The target is a PKD domain-containing protein from Dinghuibacter. The site is a face of beta strands and their adjoining loops, met by a 65-residue minibinder with two helices.

Target sequence: MKKLYLAGLVGASILLFYCQKSAPLAYQPPVVTVTSFSSMLSGRATVHPGTSLSFYLWSQVSGPRRAMIDHPSQAATSVSGLVPGTYVFELFATDNKGATGSAYDTLQVTAL

Starting binder: SLSPEQIELIIKIYNKILEHLEERAKKKPPGDPYPPEESLEEERRALLKSIMPFAQEMAAASASQ

Predicted structure:
Amino acid sequence: MKKLYLAGLVGASILLFYCQKSAPLAYQPPVVTVTSFSSMLSGRATVHPGTSLSFYLWSQVSGPRRAMIDHPSQAATSVSGLVPGTYVFELFATDNKGATGSAYDTLQVTAL
Amino acid sequence: SLSPEQIELIIKIYNKILEHLEERAKKKPPGDPYPPEESLEEERRALLKSIMPFAQEMAAASASQ
């Protein structure tokens, strides 16, 4: 009795989730992914079908000092003014509907 | 020129990102060496600089129509 009832509940939940996932009207804001190596930041955004990317913005969240972001409106940029420590940056991306997504990037700078 | 809808979009984007930056700054403890208060003002200026080329491209696309 419990086993059959629970299996029916799970089956119904999967169907409702599946139906919602296939609805074409579900809007999604930009999904941002980021990576870094050396003194470079790189990112990209996946936008909702039928929308386009408007612009990027990099900003520094934390770190031992202020870094210089050479091209903060580009998906890929160099950074300078780094000292050893852990830096955190955030990349914003906006689409042509005004929706915004972001992601954090951690850059480790090591002492020689 | 920009339509009223395009102007509203630009303002929406600016305010949304600015609000996020302000909330992020509030969560940092006082005395954290970064970001200082001047850094938030510089981030606002960087945001405006990033939006301006986007606004210009929208205006150019509208003029060509």
């Amino acid at each position: 009795m419990k086993k059959l009832y629970l299996a029916g509940l799970v089956g119904a939940s999967i169907l409702l989730f599946y139906c919602q996932k296939s609805a074409p009207l579900a809007y999604q804001p930009p999904v941002v992914t980021v990576t870094s190596f050396s003194s470079m930041l790189s990112g990209r955004a996946t936008v909702h079908p039928g929308t386009s990317l408007s612009f990027y913005l990099w900003s520094q969240v934390s770190g031992p000092r202020r870094a210089m972001i050479d091209h903060p409106s580009q998906a890929a940029t160099s950074v300078s003014g780094l000292v050893p420590g852990t830096y955190v940056f955030e990349l914003f991306a906006t689409d042509n509907k005004g929706a915004t997504g972001s992601a954090y990037d951690t850059l480790q700078v090591t002492a020689l | 020129s920009l339509s009223p809808e395009q102007i509203e979009l630009i303002i929406k984007i600016y305010n949304k990102i600015l609000e996020h930056l302000e909330e992020r700054a509030k969560k940092k403890p006082p005395g954290d060496p970064y970001p200082p208060e001047e850094s938030l003002e510089e981030e606002r200026r960087a945001l405006l600089k990033s939006i301006m080329p986007f606004a210009q491209e929208m205006a150019a696309a509208s003029a060509s129509q």

The binder's first helix lies across target F55, F92 and E90, and its second runs from target R66 past L57 to F55. Nothing here is measured: structures and binding effects alike are computational predictions. Each mutant is made from the best design so far and compared with it.

Assuming a mutant with I17A, L21A, P35K and E43K were built, would it beat the starting binder?

Result: Probably not; it is predicted to fall far short. No reliable bound structure emerges. In the first helix, I17 had rested against target F55 and F92, and L21 against F92. Alanine would leave those rings less covered, a plausible cause, though the two new lysines may contribute.

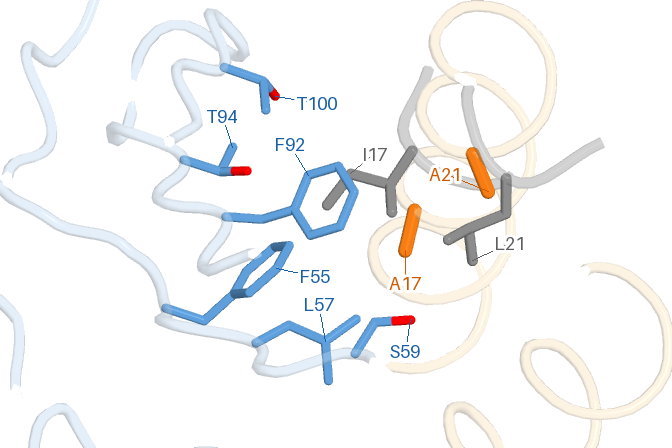
I17A and L21A near target F55 and F92, with old side chains gray, new ones orange and target residues blue. Each close-up shows one of several predicted models, with close polar atoms joined by dashes; the text counts only contacts that most of the models share.

Is the combination P33V, E42G, L47E and F54V affinity-enhancing, affinity-reducing or affinity-neutral?

Result: Strongly affinity-reducing, by prediction. The model cannot place this mutant with confidence. Glycine gives up the salt bridge from E42 to target R66, glutamate puts a charge where L47 met target F55 and L57, and valine shrinks another partner of F55. Any of these could matter.

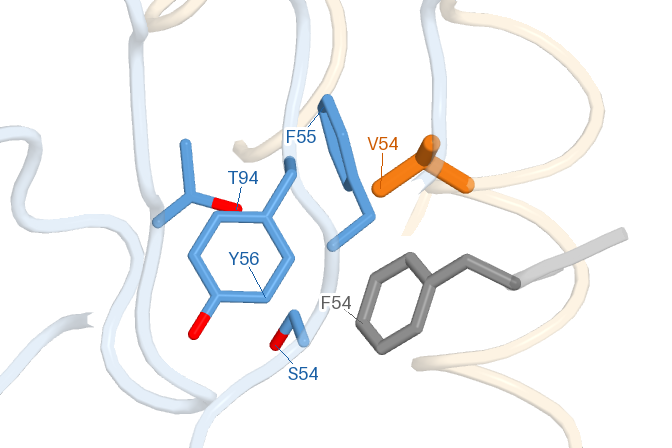
F54V near target S54 and F55, with the mutant laid onto the earlier design's pose.

What does I13M do to the strength of the complex?

Result: Nothing notable is predicted. Methionine keeps the isoleucine's contacts with target F55, T94 and G98 and also reaches N96, while binder S50 loses touch with F55. Either hydrophobic side chain appears to suit this spot.

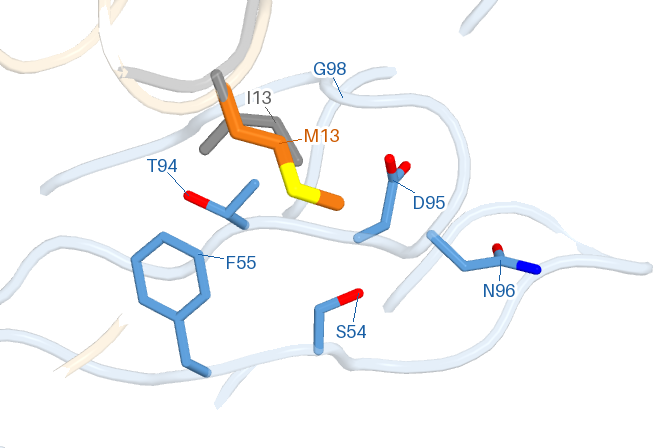
I13M near target F55, T94, N96 and G98, with the old binder laid onto the new pose.

Does E42D weaken or strengthen the binder's grip?

Result: Neither; the modelled grip is essentially unchanged. The shorter aspartate no longer lies along target R66 but still forms the salt bridge, suggesting that charge matters more than length here.

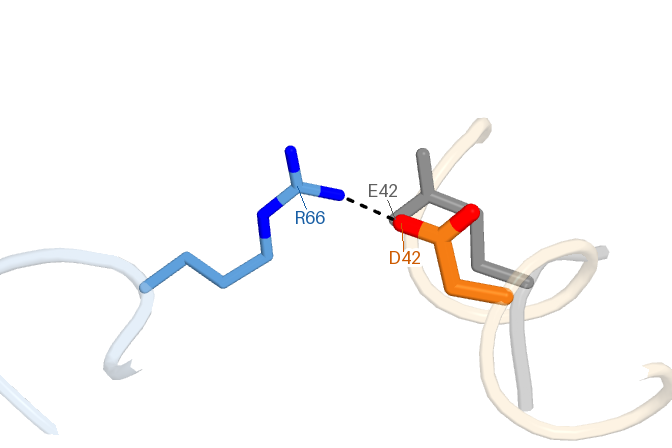
E42D beside target R66.

Do K12R, I17T, H20Y and E42M together leave binding intact?

Result: No, they are predicted to impair it. Threonine 17 loses target F55 and F92 and only grazes L57, while methionine 42 touches target R66 without pairing with its charge. These losses may outweigh the hydrogen bond that tyrosine 20 adds to target Y104.

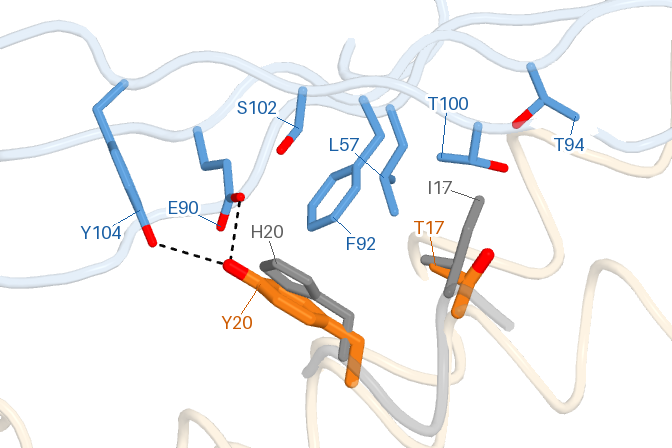
H20Y and I17T near target L57, E90, F92 and Y104.

Imagine a binder that differs only by K28L. How would its affinity compare?

Result: Its predicted affinity is comparable. This loop lysine had hydrogen-bonded to the backbone of target V61, and leucine makes nonpolar contact with that residue instead, apparently an even trade. The starting binder remains the best design so far.

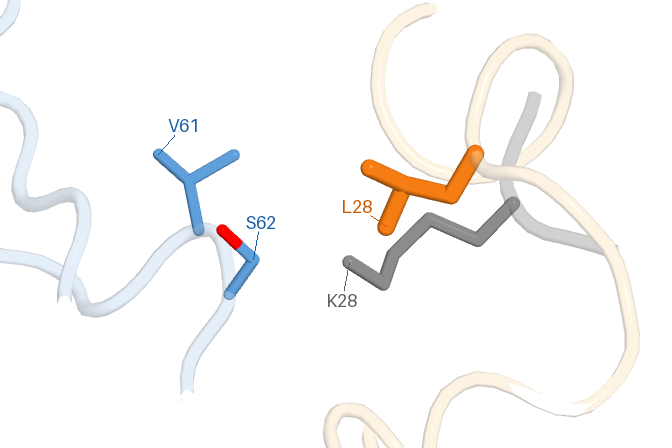
K28L beside target V61 and S62.

If the L21I mutant were built, would it beat the best design so far?

Result: Most likely yes, by prediction, and L21I is carried forward. Both side chains sit against target F92. Elsewhere, binder E43 gains a hydrogen bond to target S59, while L9 loses target N96 and K97, and K28 loses its bond to V61. Isoleucine, branching nearer the backbone, may seat the helix better, but the contacts give no clear explanation.

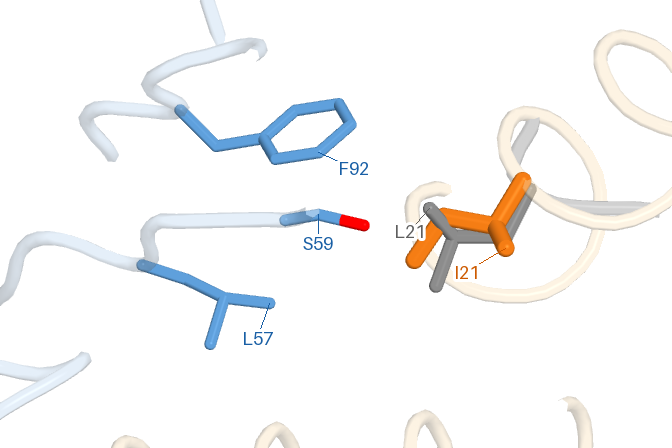
L21I near target L57, S59 and F92, with the old binder laid onto the new pose.

How would you categorise the effect of L9R, I13Q, P33A and E43D on affinity?

Result: Affinity-reducing, in the model. Arginine 9 bonds to the backbone of target N96, and glutamine 13 to the G98 backbone and T100. However, position 13 leaves target F55, and the shorter aspartate 43 loses the bond to S59. The new polar contacts may be poor compensation for uncovering an aromatic ring.

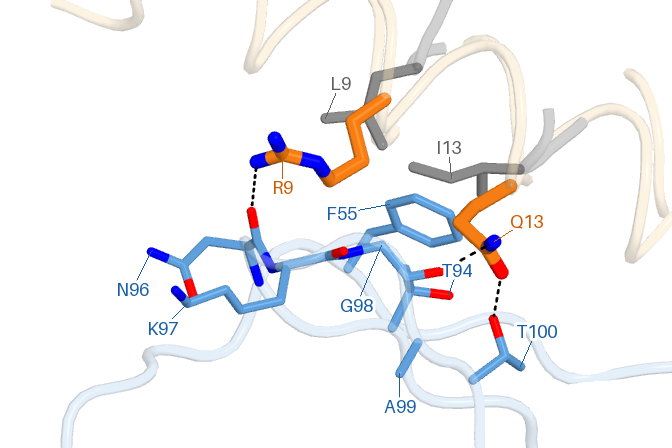
I13Q and L9R near target F55, N96, G98 and T100.

What does H20W do to the strength of the complex?

Result: It is predicted to weaken it. Tryptophan retains the histidine's hydrogen bond to target E90 and its contact with F92, and reaches S102. It fits less closely against E90, though, and binder I17 and S50 lose target T100 and F55, respectively. The larger ring may nudge the helices out of place.

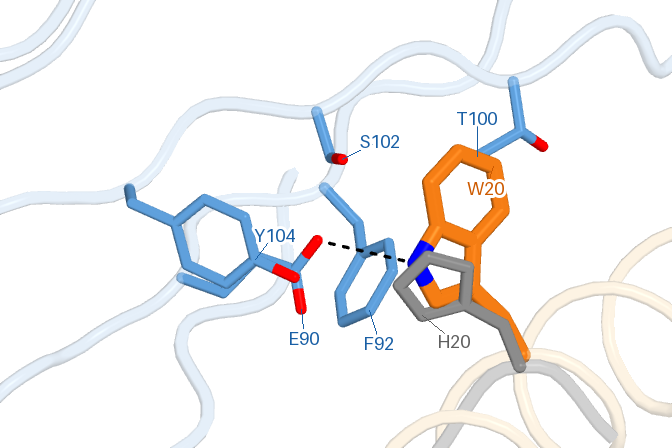
H20W near target E90, F92 and S102.

Do P35M, S39L, E43N and A46Q weaken or strengthen the grip?

Result: They strengthen the predicted grip, and all four are kept. Along the second helix, leucine 39 meets target Q60, and glutamine 46 reaches P72, where serine and alanine had made only glancing contacts. Asparagine 43 bonds to the Q60 backbone in place of the glutamate's bond to S59. Methionine 35 has no lasting contact. Broader coverage of this edge may explain the gain, but no single mutation can be credited.

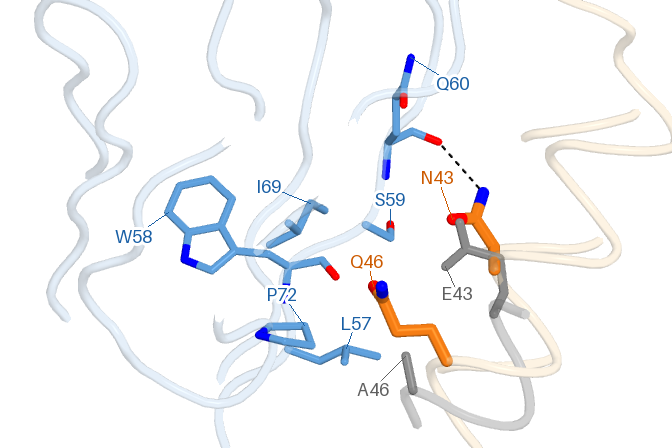
A46Q and E43N near target S59, Q60 and P72.

Does R24N leave binding intact?

Result: No, predicted binding suffers. In the first helix, arginine had formed a salt bridge with target E90, hydrogen-bonded to S59 and leaned against V61 and Y104. Asparagine still touches V61 and hydrogen-bonds to E90 and Y104, but loses the salt bridge and the S59 bond. Arginine's charge and reach both seem useful.

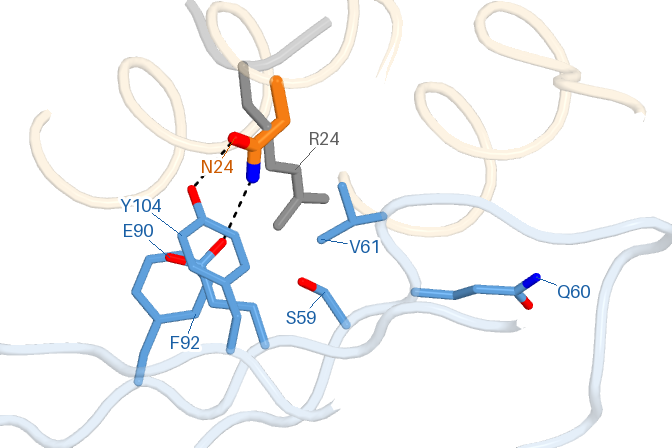
R24N near target S59, V61, E90 and Y104.

Imagine the best design so far with K16T, P36A, P53E and F54L. How would its affinity compare?

Result: Its predicted affinity is higher, and all four mutations are carried forward. Leucine 54 keeps target F55 but lets go of S54; the other three have little or no contact. The binder shifts, so that M35 meets target R65 and E38 pairs with R66, while Y34 leaves that loop. Replacing two prolines could let the second helix settle differently, though their part is not isolated.

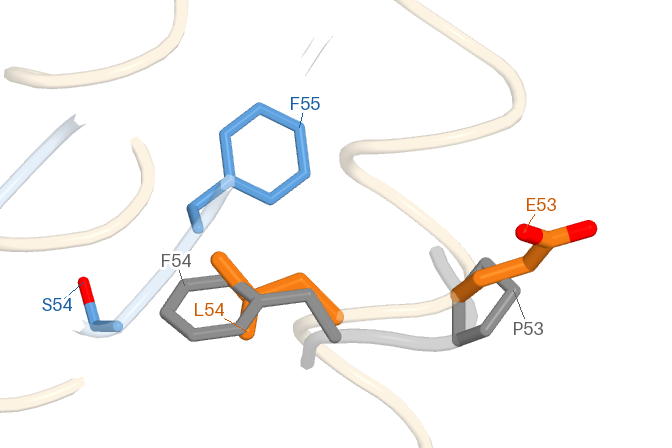
F54L and P53E near target S54 and F55.

Would a mutant with K12E, I17E, I51V and L54V beat the best design so far?

Result: Probably not; its predicted binding is far weaker. Glutamate 12 loses the lysine's bond to the backbone of target K97. Glutamate 17 bonds to target T94 but abandons F55 and places a charge against F92, which is likely to be costly. Both valines still touch F55, with less nonpolar surface to offer.

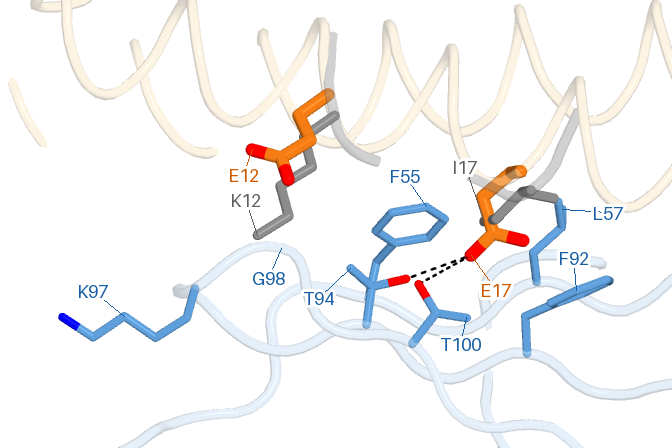
I17E and K12E near target F55, F92, T94 and K97.

Is the set K12E, M35D, N43M and L54V affinity-enhancing, affinity-reducing or affinity-neutral?

Result: Sharply affinity-reducing, as computed. Methionine's side chain cannot make the hydrogen bond that N43 made to the backbone of target Q60. Position 12 again loses its bond to target K97, and aspartate 35 leaves R65, although valine 54 stays on F55. The cost may be spread along the interface.

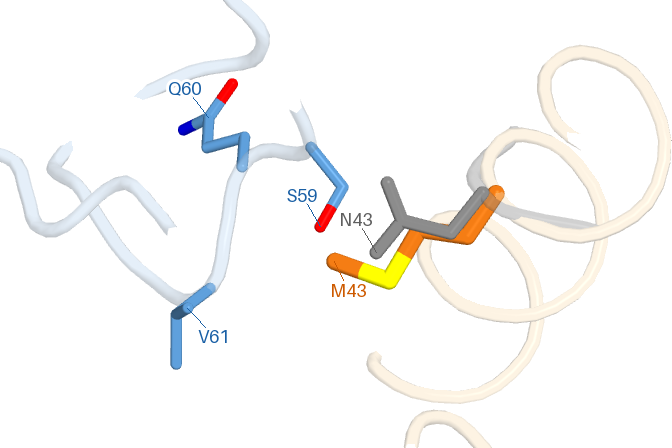
N43M near target S59, Q60 and V61.

What do R24F, K28Y, L39S and L54D do to the strength of the complex?

Result: They are predicted to weaken it greatly. No dependable docking is found, so any explanation rests on the old contacts. Phenylalanine cannot pair with target E90, serine lacks the bulk that L39 laid against target Q60, S62 and R66, and aspartate brings a charge to F55's hydrophobic neighbourhood.

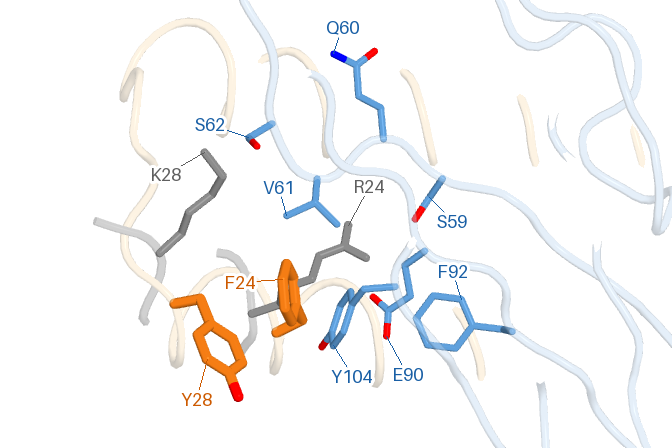
R24F and K28Y near target S59, V61, E90 and Y104.

Do I17V, I21V, N43L and L54F weaken or strengthen the grip?

Result: They weaken the modelled grip severely. Valine 17 loses target F55, and valine 21 only brushes F92, suggesting that even slight shortening leaves gaps. Leucine 43 touches target S59 but gives up the Q60 backbone bond. Phenylalanine 54 regains target S54 without rescuing the combination.

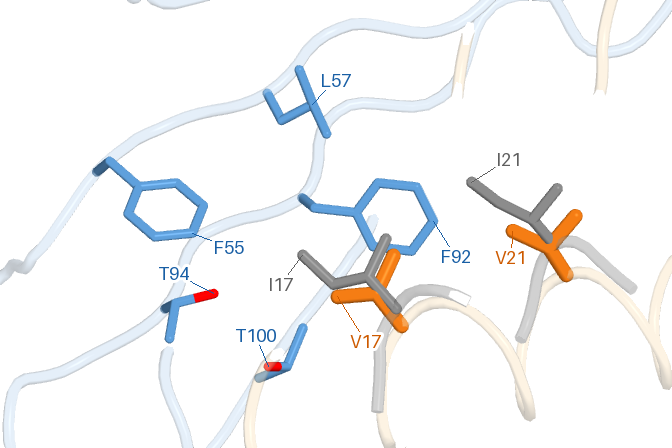
I17V and I21V near target F55, L57 and F92.

Does E8K leave binding intact?

Result: Yes, predicted binding is essentially untouched. Neither side chain at this first-helix position makes sustained contact with the target, which probably explains why reversing the charge matters so little. The mutation is not kept.

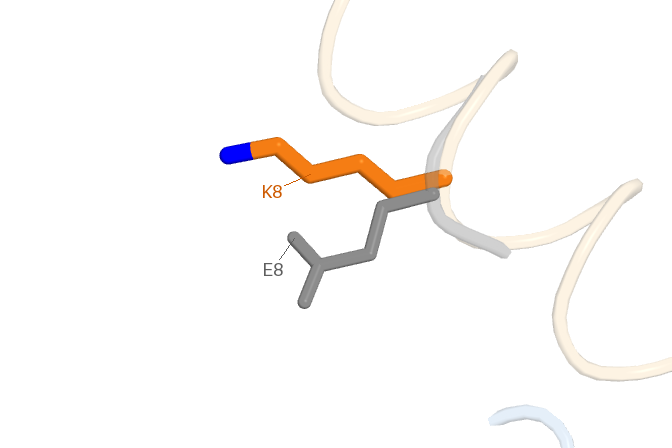
E8K, with no target residue close enough to be drawn.

Imagine a version that differs only by H20Y, E38Y, L39I and L47Y. How would its affinity compare?

Result: Its predicted affinity is much lower. Tyrosine 20 loses the bond to target E90, and tyrosine 38 touches target R66 without a salt bridge; binder E42 loses its bridge to R66 too. Isoleucine 39 and tyrosine 47 keep their predecessors' partners, so the lost polar pairings are the likelier cause.

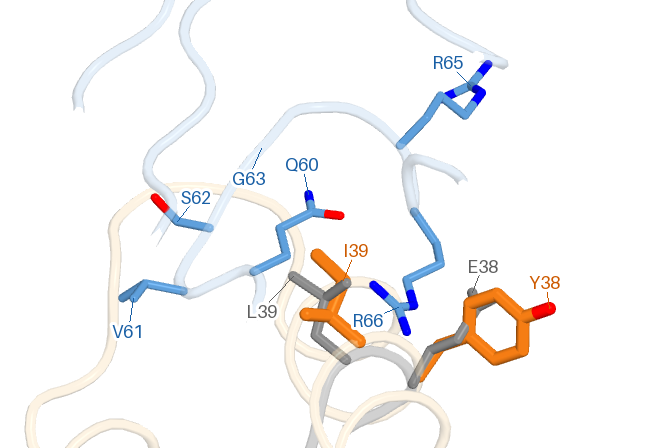
L39I and E38Y near target Q60, S62 and R66.

If a mutant with K12N, M35W, E42Y and I51K were built, would it beat the best design so far?

Result: Probably not; it is expected to bind far more weakly. Asparagine 12 loses target K97 and G98, tryptophan 35 leaves R65 and only skims V61, and lysine 51 comes away from F55. Tyrosine 42 cannot form a salt bridge to target R66, and binder E38 loses its own. Hydrophobic cover and charge pairing both diminish, and either could be responsible.

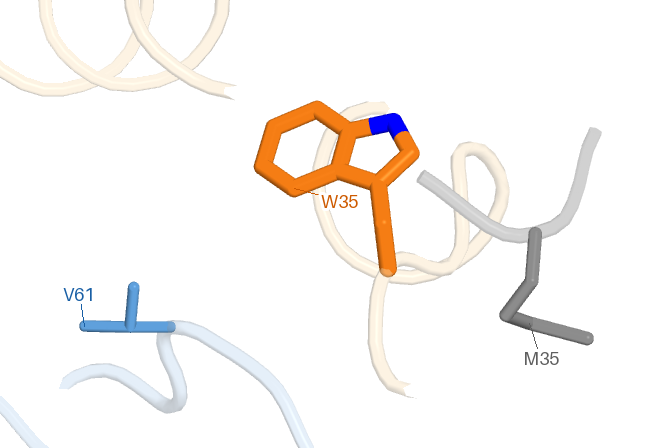
M35W near target V61, with the old binder laid onto the new pose.

The best design overall carries K16T, L21I, P35M, P36A, S39L, E43N, A46Q, P53E and F54L. It is predicted to bind far better than the starting binder, with a confidently modelled interface.

Final binder: SLSPEQIELIIKIYNTILEHIEERAKKKPPGDPYMAEELLEENRRQLLKSIMELAQEMAAASASQ

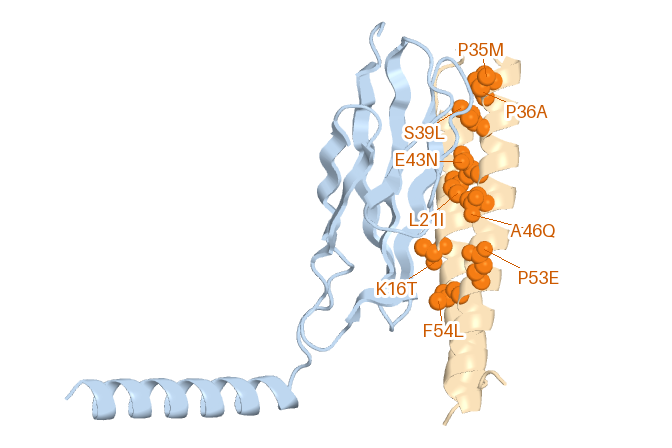
The final complex, with the target pale blue, the binder pale orange and side chains that differ from the start as orange spheres.

The predictions favor a hydrophobic core over target F55, L57 and F92: isoleucine or methionine at binder position 13, isoleucine at 17 and 21, and L47, I51 and L54 along the second helix. Beside this core, they favor histidine at 20 and arginine at 24, both engaging target E90. Single mutations support the choices at 13, 20, 21 and 24; the rest are inferred from combinations.

Around the edges, the favored design offers acidic side chains at 38 and 42 to target R66, hydrogen bonds from K12 and N43 to the backbone of target K97 and Q60, and contacts from M35, L39 and Q46 to target R65, Q60 and P72, respectively. Positions 8 and 28 tolerate the changes tried. The predictions argue against small or polar replacements in the core, bulkier rings at 20, and giving up the charge pairs with target E90 and R66.